# Side-chain chemistry at an antibody interface with rubredoxin

A surface that sets hydrophobic side chains beside acids, bases and exposed backbone poses a chemical problem: a binder must cover the nonpolar atoms while compensating the polar ones for the water they lose. The target here, a rubredoxin from Alcaligenaceae, presents such a surface across its strands and loops.

Target sequence: MQAVALNFPRAASCSANPPAQRSPAAQEAGDEADREFNVWACVLCSFVYDEAEGLPSEGIAPGTRWEDVPEEWCCPDCSAKKSDFEMVKI

Starting antibody Fv: VH: EVQLVESGGGLVRPGRSLRLSCTVSGFNLSIFAISWVRQAPGKGLEWISFIYTKADSYTKEYAASVKGRFTISRDDSKNIAYLQMNSLKTEDTAVYYCTRSLVIDREPFFYYLLAVWGQGTTVTVSS VL: DIQMTQSPSSLSASVGDRVTITCRTSQDIDDGLAWYQQKPGKAPKLLIFDATRVLTGVPSRFSGSGSGTVFTLTISSLQPEDFAAYYCQQTYELPITFGQGTRLEIK

All structures and binding effects described here come from computation, not experiment. Binder residues carry the label VH or VL, and unlabelled residues belong to the target. Numbering is sequential along each chain.

## VH p.Asp56Ser and VH p.Leu113Val

With VH p.Asp56Ser and VH p.Leu113Val, the modelled complex seems more loosely bound than the starting design, which remains the current lead. In CDR-H2, VH Ser56 trades a salt bridge with target Lys89 for a hydrogen bond to the Ile90 backbone. In CDR-H3, the shorter VH Val113 loses contact with Val43. The pose shifts, and the new contacts apparently fail to repay the losses.

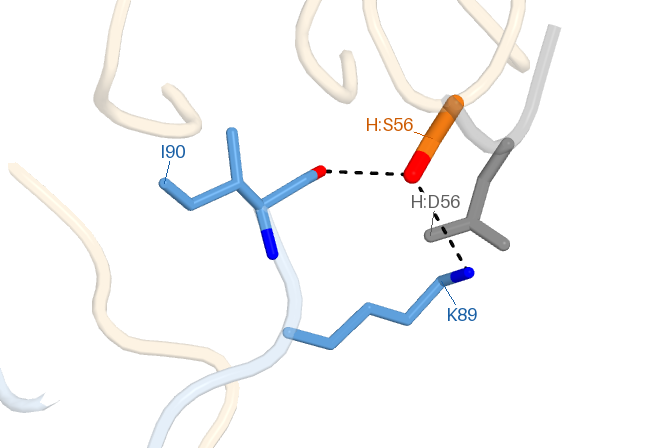
VH p.Asp56Ser, with the old side chain gray, the new one orange, and target Lys89 and Ile90 blue. Dashes in these pictures mark polar contacts in a single prediction; the text goes by what most predictions agree on, which may be fewer bonds.

## VH p.Phe32Tyr and VH p.Val103Arg

As for VH p.Phe32Tyr and VH p.Val103Arg, the mutant is predicted to bind far worse. In the current lead, VH Phe32 of CDR-H1 rests against Ser46, while VH Val103 of CDR-H3 pairs backbone to backbone with Lys89. The mutant cannot be placed reliably, so repulsion between the arginine and Lys89 is only a possibility.

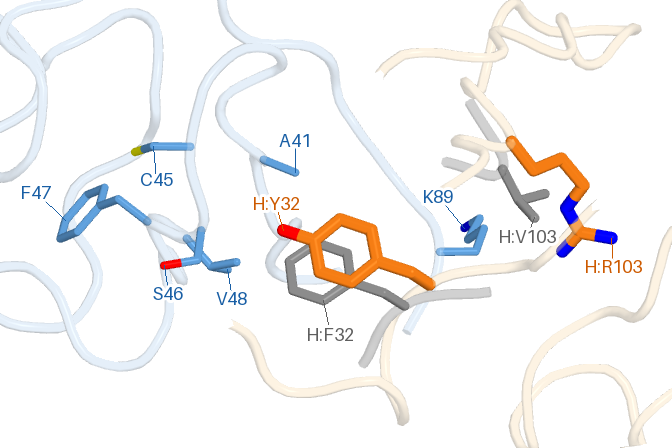
VH p.Val103Arg and VH p.Phe32Tyr with target Ser46, Val48 and Lys89.

## VH p.Leu102Gln and VH p.Ala115Tyr

Following VH p.Leu102Gln and VH p.Ala115Tyr, the complex is computed to be much less stable. Both original CDR-H3 residues touch Val43, and the leucine also covers Val88. No dependable pose emerges, but glutamine may be too polar for these valines, and tyrosine too bulky.

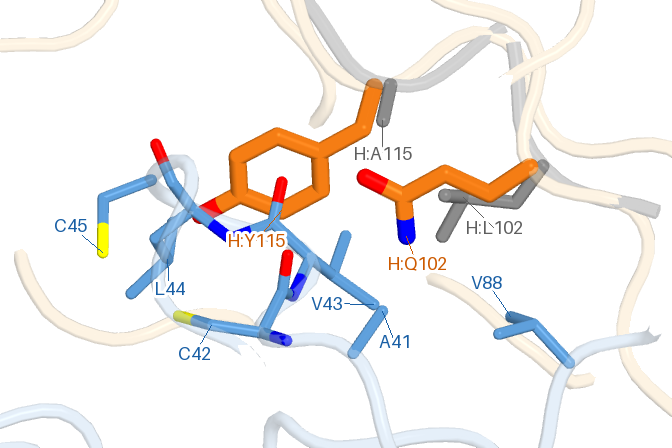
VH p.Ala115Tyr and VH p.Leu102Gln, laid onto the earlier pose, with target Val43 and Val88.

## VH p.Thr53Phe and VH p.Leu102Lys

With VH p.Thr53Phe and VH p.Leu102Lys, predicted binding is far looser. VH Thr53, in CDR-H2, has no steady partner in the current lead, whereas VH Leu102 lies against Val43 and Val88. Burying a charge there is probably costly, although the mutant's geometry is uncertain and the phenylalanine may contribute.

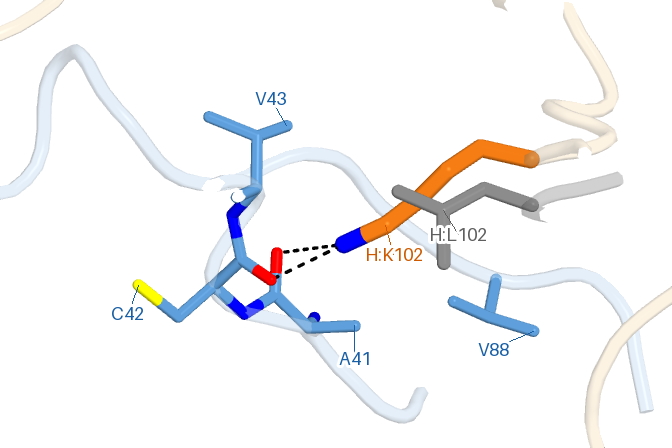
VH p.Leu102Lys with target Ala41, Cys42, Val43 and Val88.

## VH p.Ile104Phe and VL p.Thr56Leu

As for VH p.Ile104Phe and VL p.Thr56Leu, the binder is expected to end up binding much worse. VH Ile104 of CDR-H3 originally leans on Glu86, and VL Thr56 of CDR-L2 hydrogen-bonds to Asp84 through backbone and side chain. Leucine lacks the necessary hydroxyl, a plausible cost that the unresolved pose cannot confirm.

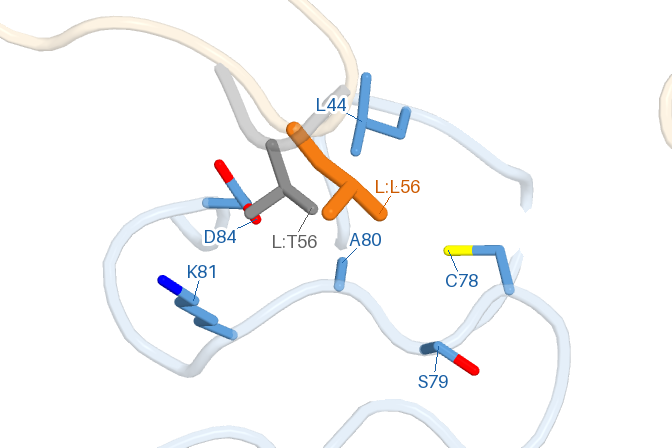
VL p.Thr56Leu, laid onto the earlier pose, with target Leu44, Lys81 and Asp84.

## VH p.Arg106Val and VL p.Phe49Tyr

Following VH p.Arg106Val and VL p.Phe49Tyr, the predicted complex is less stable. CDR-H3 loses its salt bridge to Glu86, while the framework residue VL Tyr49 gains a hydrogen bond to that glutamate but leaves Asp84. A neutral hydroxyl may be poor compensation for a charge, particularly as other contacts lapse, including VH Leu113 with Val43.

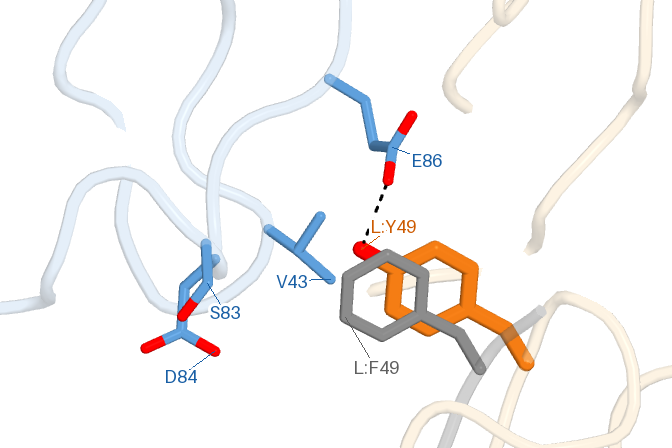
VL p.Phe49Tyr with target Val43, Asp84 and Glu86.

## VH p.Arg106Lys and VL p.Arg53Thr

With VH p.Arg106Lys and VL p.Arg53Thr, the modelled complex seems about as tightly bound, and the current lead stands. VH Lys106 preserves the salt bridge to Glu86. In CDR-L2, VL Thr53 merely touches Ser83, giving up the arginine's bridge to Glu86 and hydrogen bonds to the Ser83 and Phe85 backbones. These appear dispensable here, perhaps because VH position 106 stays positive.

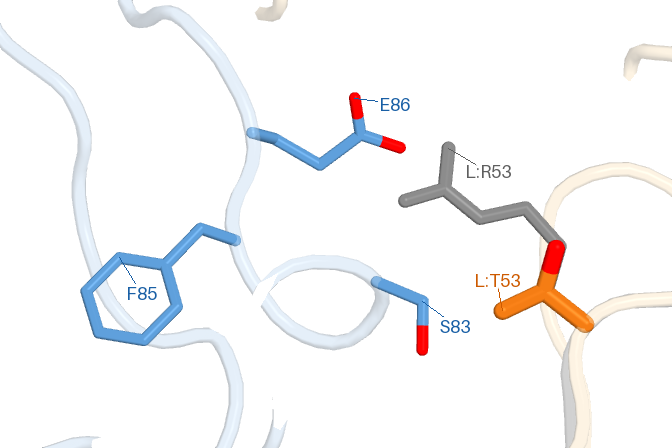
VL p.Arg53Thr with target Ser83, Phe85 and Glu86.

## VH p.Arg106Tyr and VL p.Arg53Leu

As for VH p.Arg106Tyr and VL p.Arg53Leu, computed binding ends up far worse. Both arginines that pair with Glu86 become neutral, and no trustworthy pose results. The contrast with the preceding mutant suggests that this glutamate needs a positive partner.

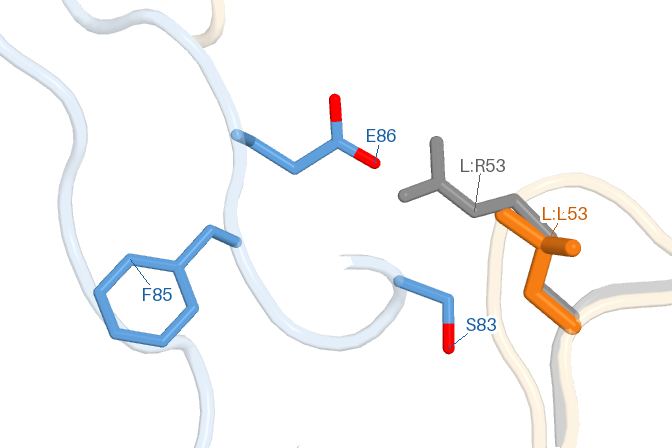
VL p.Arg53Leu with target Ser83, Phe85 and Glu86.

## VH p.Arg106Gly and VH p.Leu113Phe

Following VH p.Arg106Gly and VH p.Leu113Phe, the complex is predicted to be much less stable. Glycine cannot form the salt bridge to Glu86 and may loosen CDR-H3, while phenylalanine may crowd Val43 where leucine fits. Without a reliable structure, both explanations remain tentative.

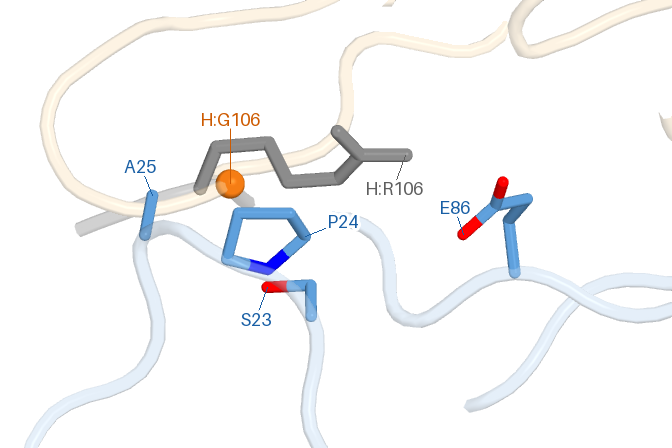
VH p.Arg106Gly, laid onto the earlier pose, with target Ser23, Pro24, Ala25 and Glu86.

## VH p.Phe110Tyr and VL p.Phe49Leu

With VH p.Phe110Tyr and VL p.Phe49Leu, the modelled complex seems more tightly bound, and this mutant becomes the current lead. VH Tyr110, in CDR-H3, lies against Lys89 just as the phenylalanine does. The smaller VL Leu49 keeps Glu86 but releases Val43 and Asp84, and VL Arg53 loses its bond to Phe85. These contacts do not explain the gain.

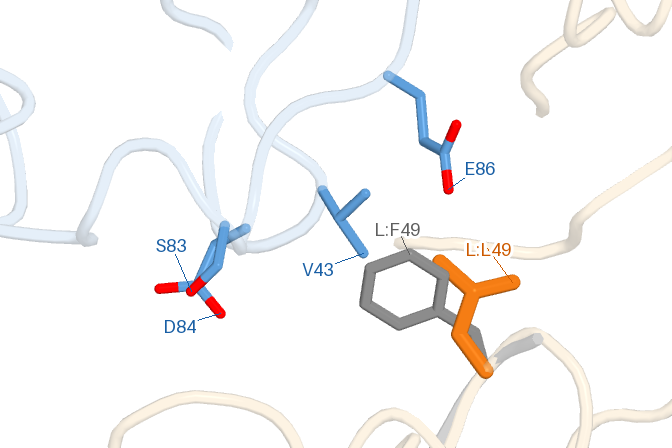
VL p.Phe49Leu with target Val43, Asp84 and Glu86.

## VH p.Arg106Glu and VL p.Leu49Phe

As for VH p.Arg106Glu and VL p.Leu49Phe, the mutant is predicted to bind far worse than the current lead. The restored VL Phe49 touches Val43 instead of Glu86, and VH Glu106 finds no lasting partner. Charge reversal probably turns attraction to Glu86 into repulsion, though the reversion may share responsibility.

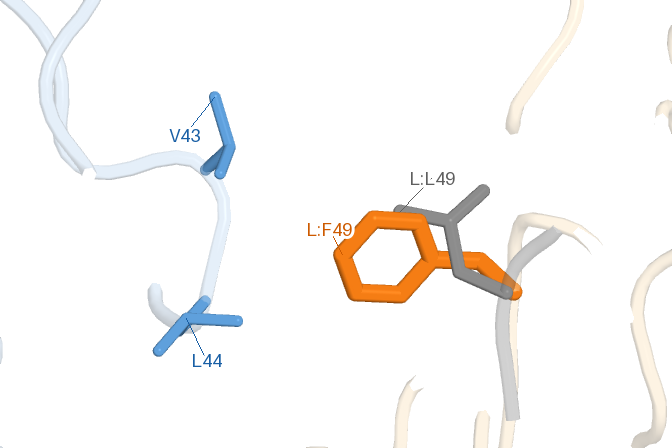
VL p.Leu49Phe with target Val43 and Leu44, the old binder laid onto the new pose.

## VH p.Ile104Tyr and VL p.Leu49Lys

Following VH p.Ile104Tyr and VL p.Leu49Lys, the computed complex is less stable. VH Tyr104 still meets Glu86, and VL Lys49 replaces simple packing with a salt bridge to that residue and a hydrogen bond to the Ser83 backbone. However, the binder moves, separating VH Phe32 from Ser46 and Val48, and VH Leu102 from Val88. These losses may outweigh the contacts gained.

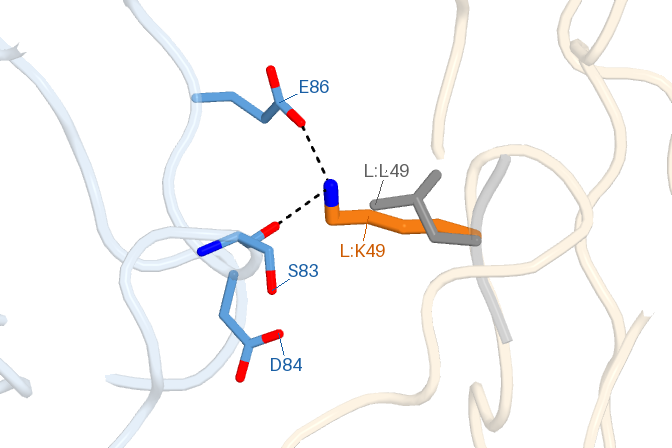
VL p.Leu49Lys with target Ser83, Asp84 and Glu86, the old binder laid onto the new pose.

## VH p.Leu102Glu and VH p.Leu113Ser

With VH p.Leu102Glu and VH p.Leu113Ser, the predicted complex seems more loosely bound. Both leucines cover Val43 in the current lead, but VH Glu102 only grazes Ala41 and VH Ser113 makes no consistent contact. The binder also shifts, losing its packing against Ser46. Polar groups appear ill suited to the valine patch.

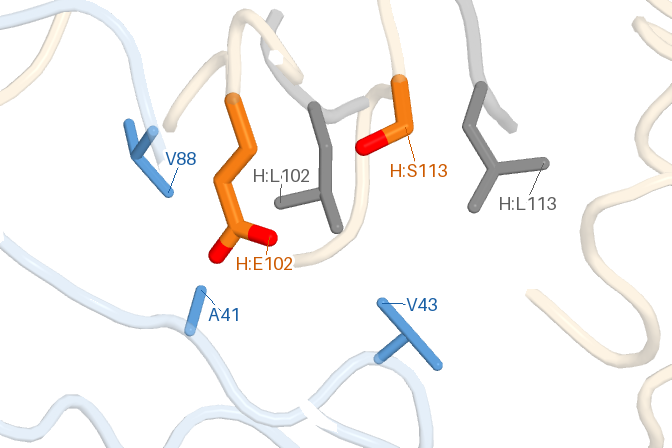
VH p.Leu102Glu and VH p.Leu113Ser with target Ala41, Val43 and Val88.

## VH p.Ser101Leu and VL p.Asp50Ser

As for VH p.Ser101Leu and VL p.Asp50Ser, the binder is expected to bind better, and both substitutions join the current lead. VH position 101, in CDR-H3, has no steady target contact before or after. In CDR-L2, VL Asp50 holds a negative charge near Glu86, which the neutral serine only brushes. Relief of repulsion is a likely explanation, although the leucine could act indirectly on loop shape.

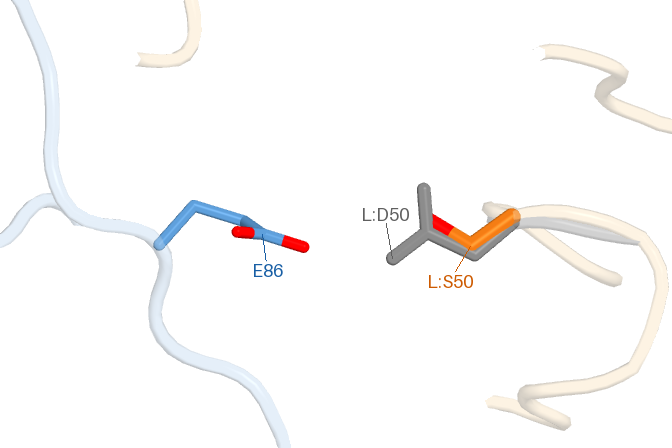
VL p.Asp50Ser with target Glu86, the old binder laid onto the new pose.

## VH p.Asp105Thr and VH p.Ala115Ser

Following VH p.Asp105Thr and VH p.Ala115Ser, the complex is predicted to be more stable, and both CDR-H3 substitutions are kept. VH Thr105 retains the backbone hydrogen bond and packing with Met87, and VH Ser115 still touches Val43. The unchanged contacts leave the gain unexplained, though threonine's preference for extended backbones, or removal of an acid near Glu86, might help.

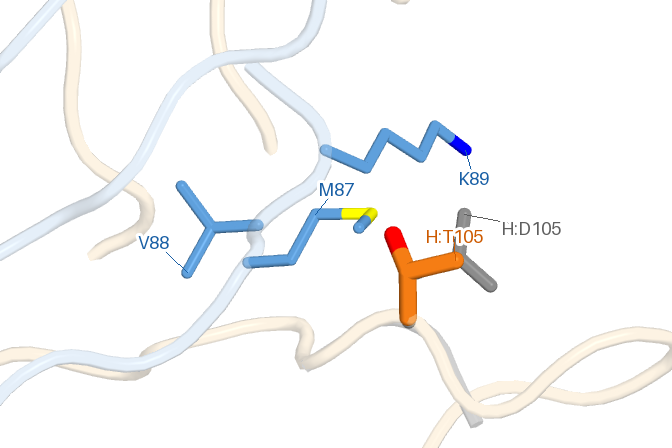
VH p.Asp105Thr with target Met87, Val88 and Lys89.

## The resulting design and the preferences of the site

The best design overall carries VH p.Ser101Leu, p.Asp105Thr, p.Phe110Tyr and p.Ala115Ser, together with VL p.Phe49Leu and p.Asp50Ser. It is predicted to bind far better than the starting Fv, with moderate confidence in the modelled interface.

Final sequence: VH: EVQLVESGGGLVRPGRSLRLSCTVSGFNLSIFAISWVRQAPGKGLEWISFIYTKADSYTKEYAASVKGRFTISRDDSKNIAYLQMNSLKTEDTAVYYCTRLLVITREPFYYYLLSVWGQGTTVTVSS VL: DIQMTQSPSSLSASVGDRVTITCRTSQDIDDGLAWYQQKPGKAPKLLILSATRVLTGVPSRFSGSGSGTVFTLTISSLQPEDFAAYYCQQTYELPITFGQGTRLEIK

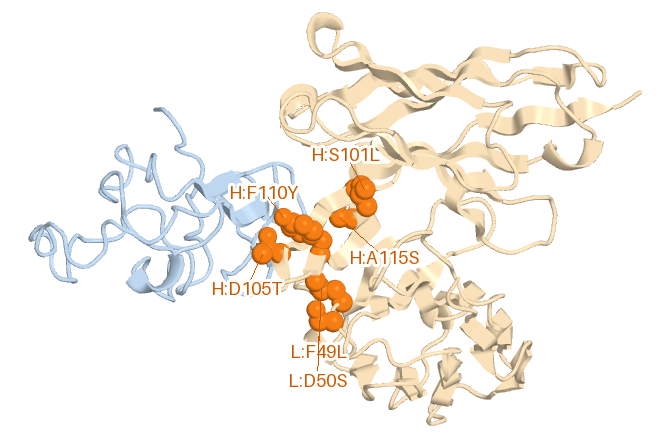
The whole final complex, with the target pale blue, the binder pale orange, and side chains that differ from the start as orange spheres.

Because every mutant pairs substitutions, preferences at single positions remain inferences. The predictions favor an interface centred on CDR-H3, where VH Arg100 hydrogen-bonds to the backbone of Cys42, Val43 and Cys45, and VH Val103 and VH Thr105 pair with the main chain of Lys89 and Met87. At the flanks, VH Phe32 meets Ser46, VH Asp56 and VH Tyr110 engage Lys89, and VL Thr56 bonds to Asp84.

Around Val43, the predictions favor leucine at VH positions 102 and 113 and a small residue at VH position 115. Around Glu86, they favor arginine or lysine at VH position 106, leucine at VL position 49, and neutral side chains at VL position 50 and VH position 105. They disfavor polar replacements for the leucines on the valine patch, added aromatic bulk against Val43, and acids beside Glu86.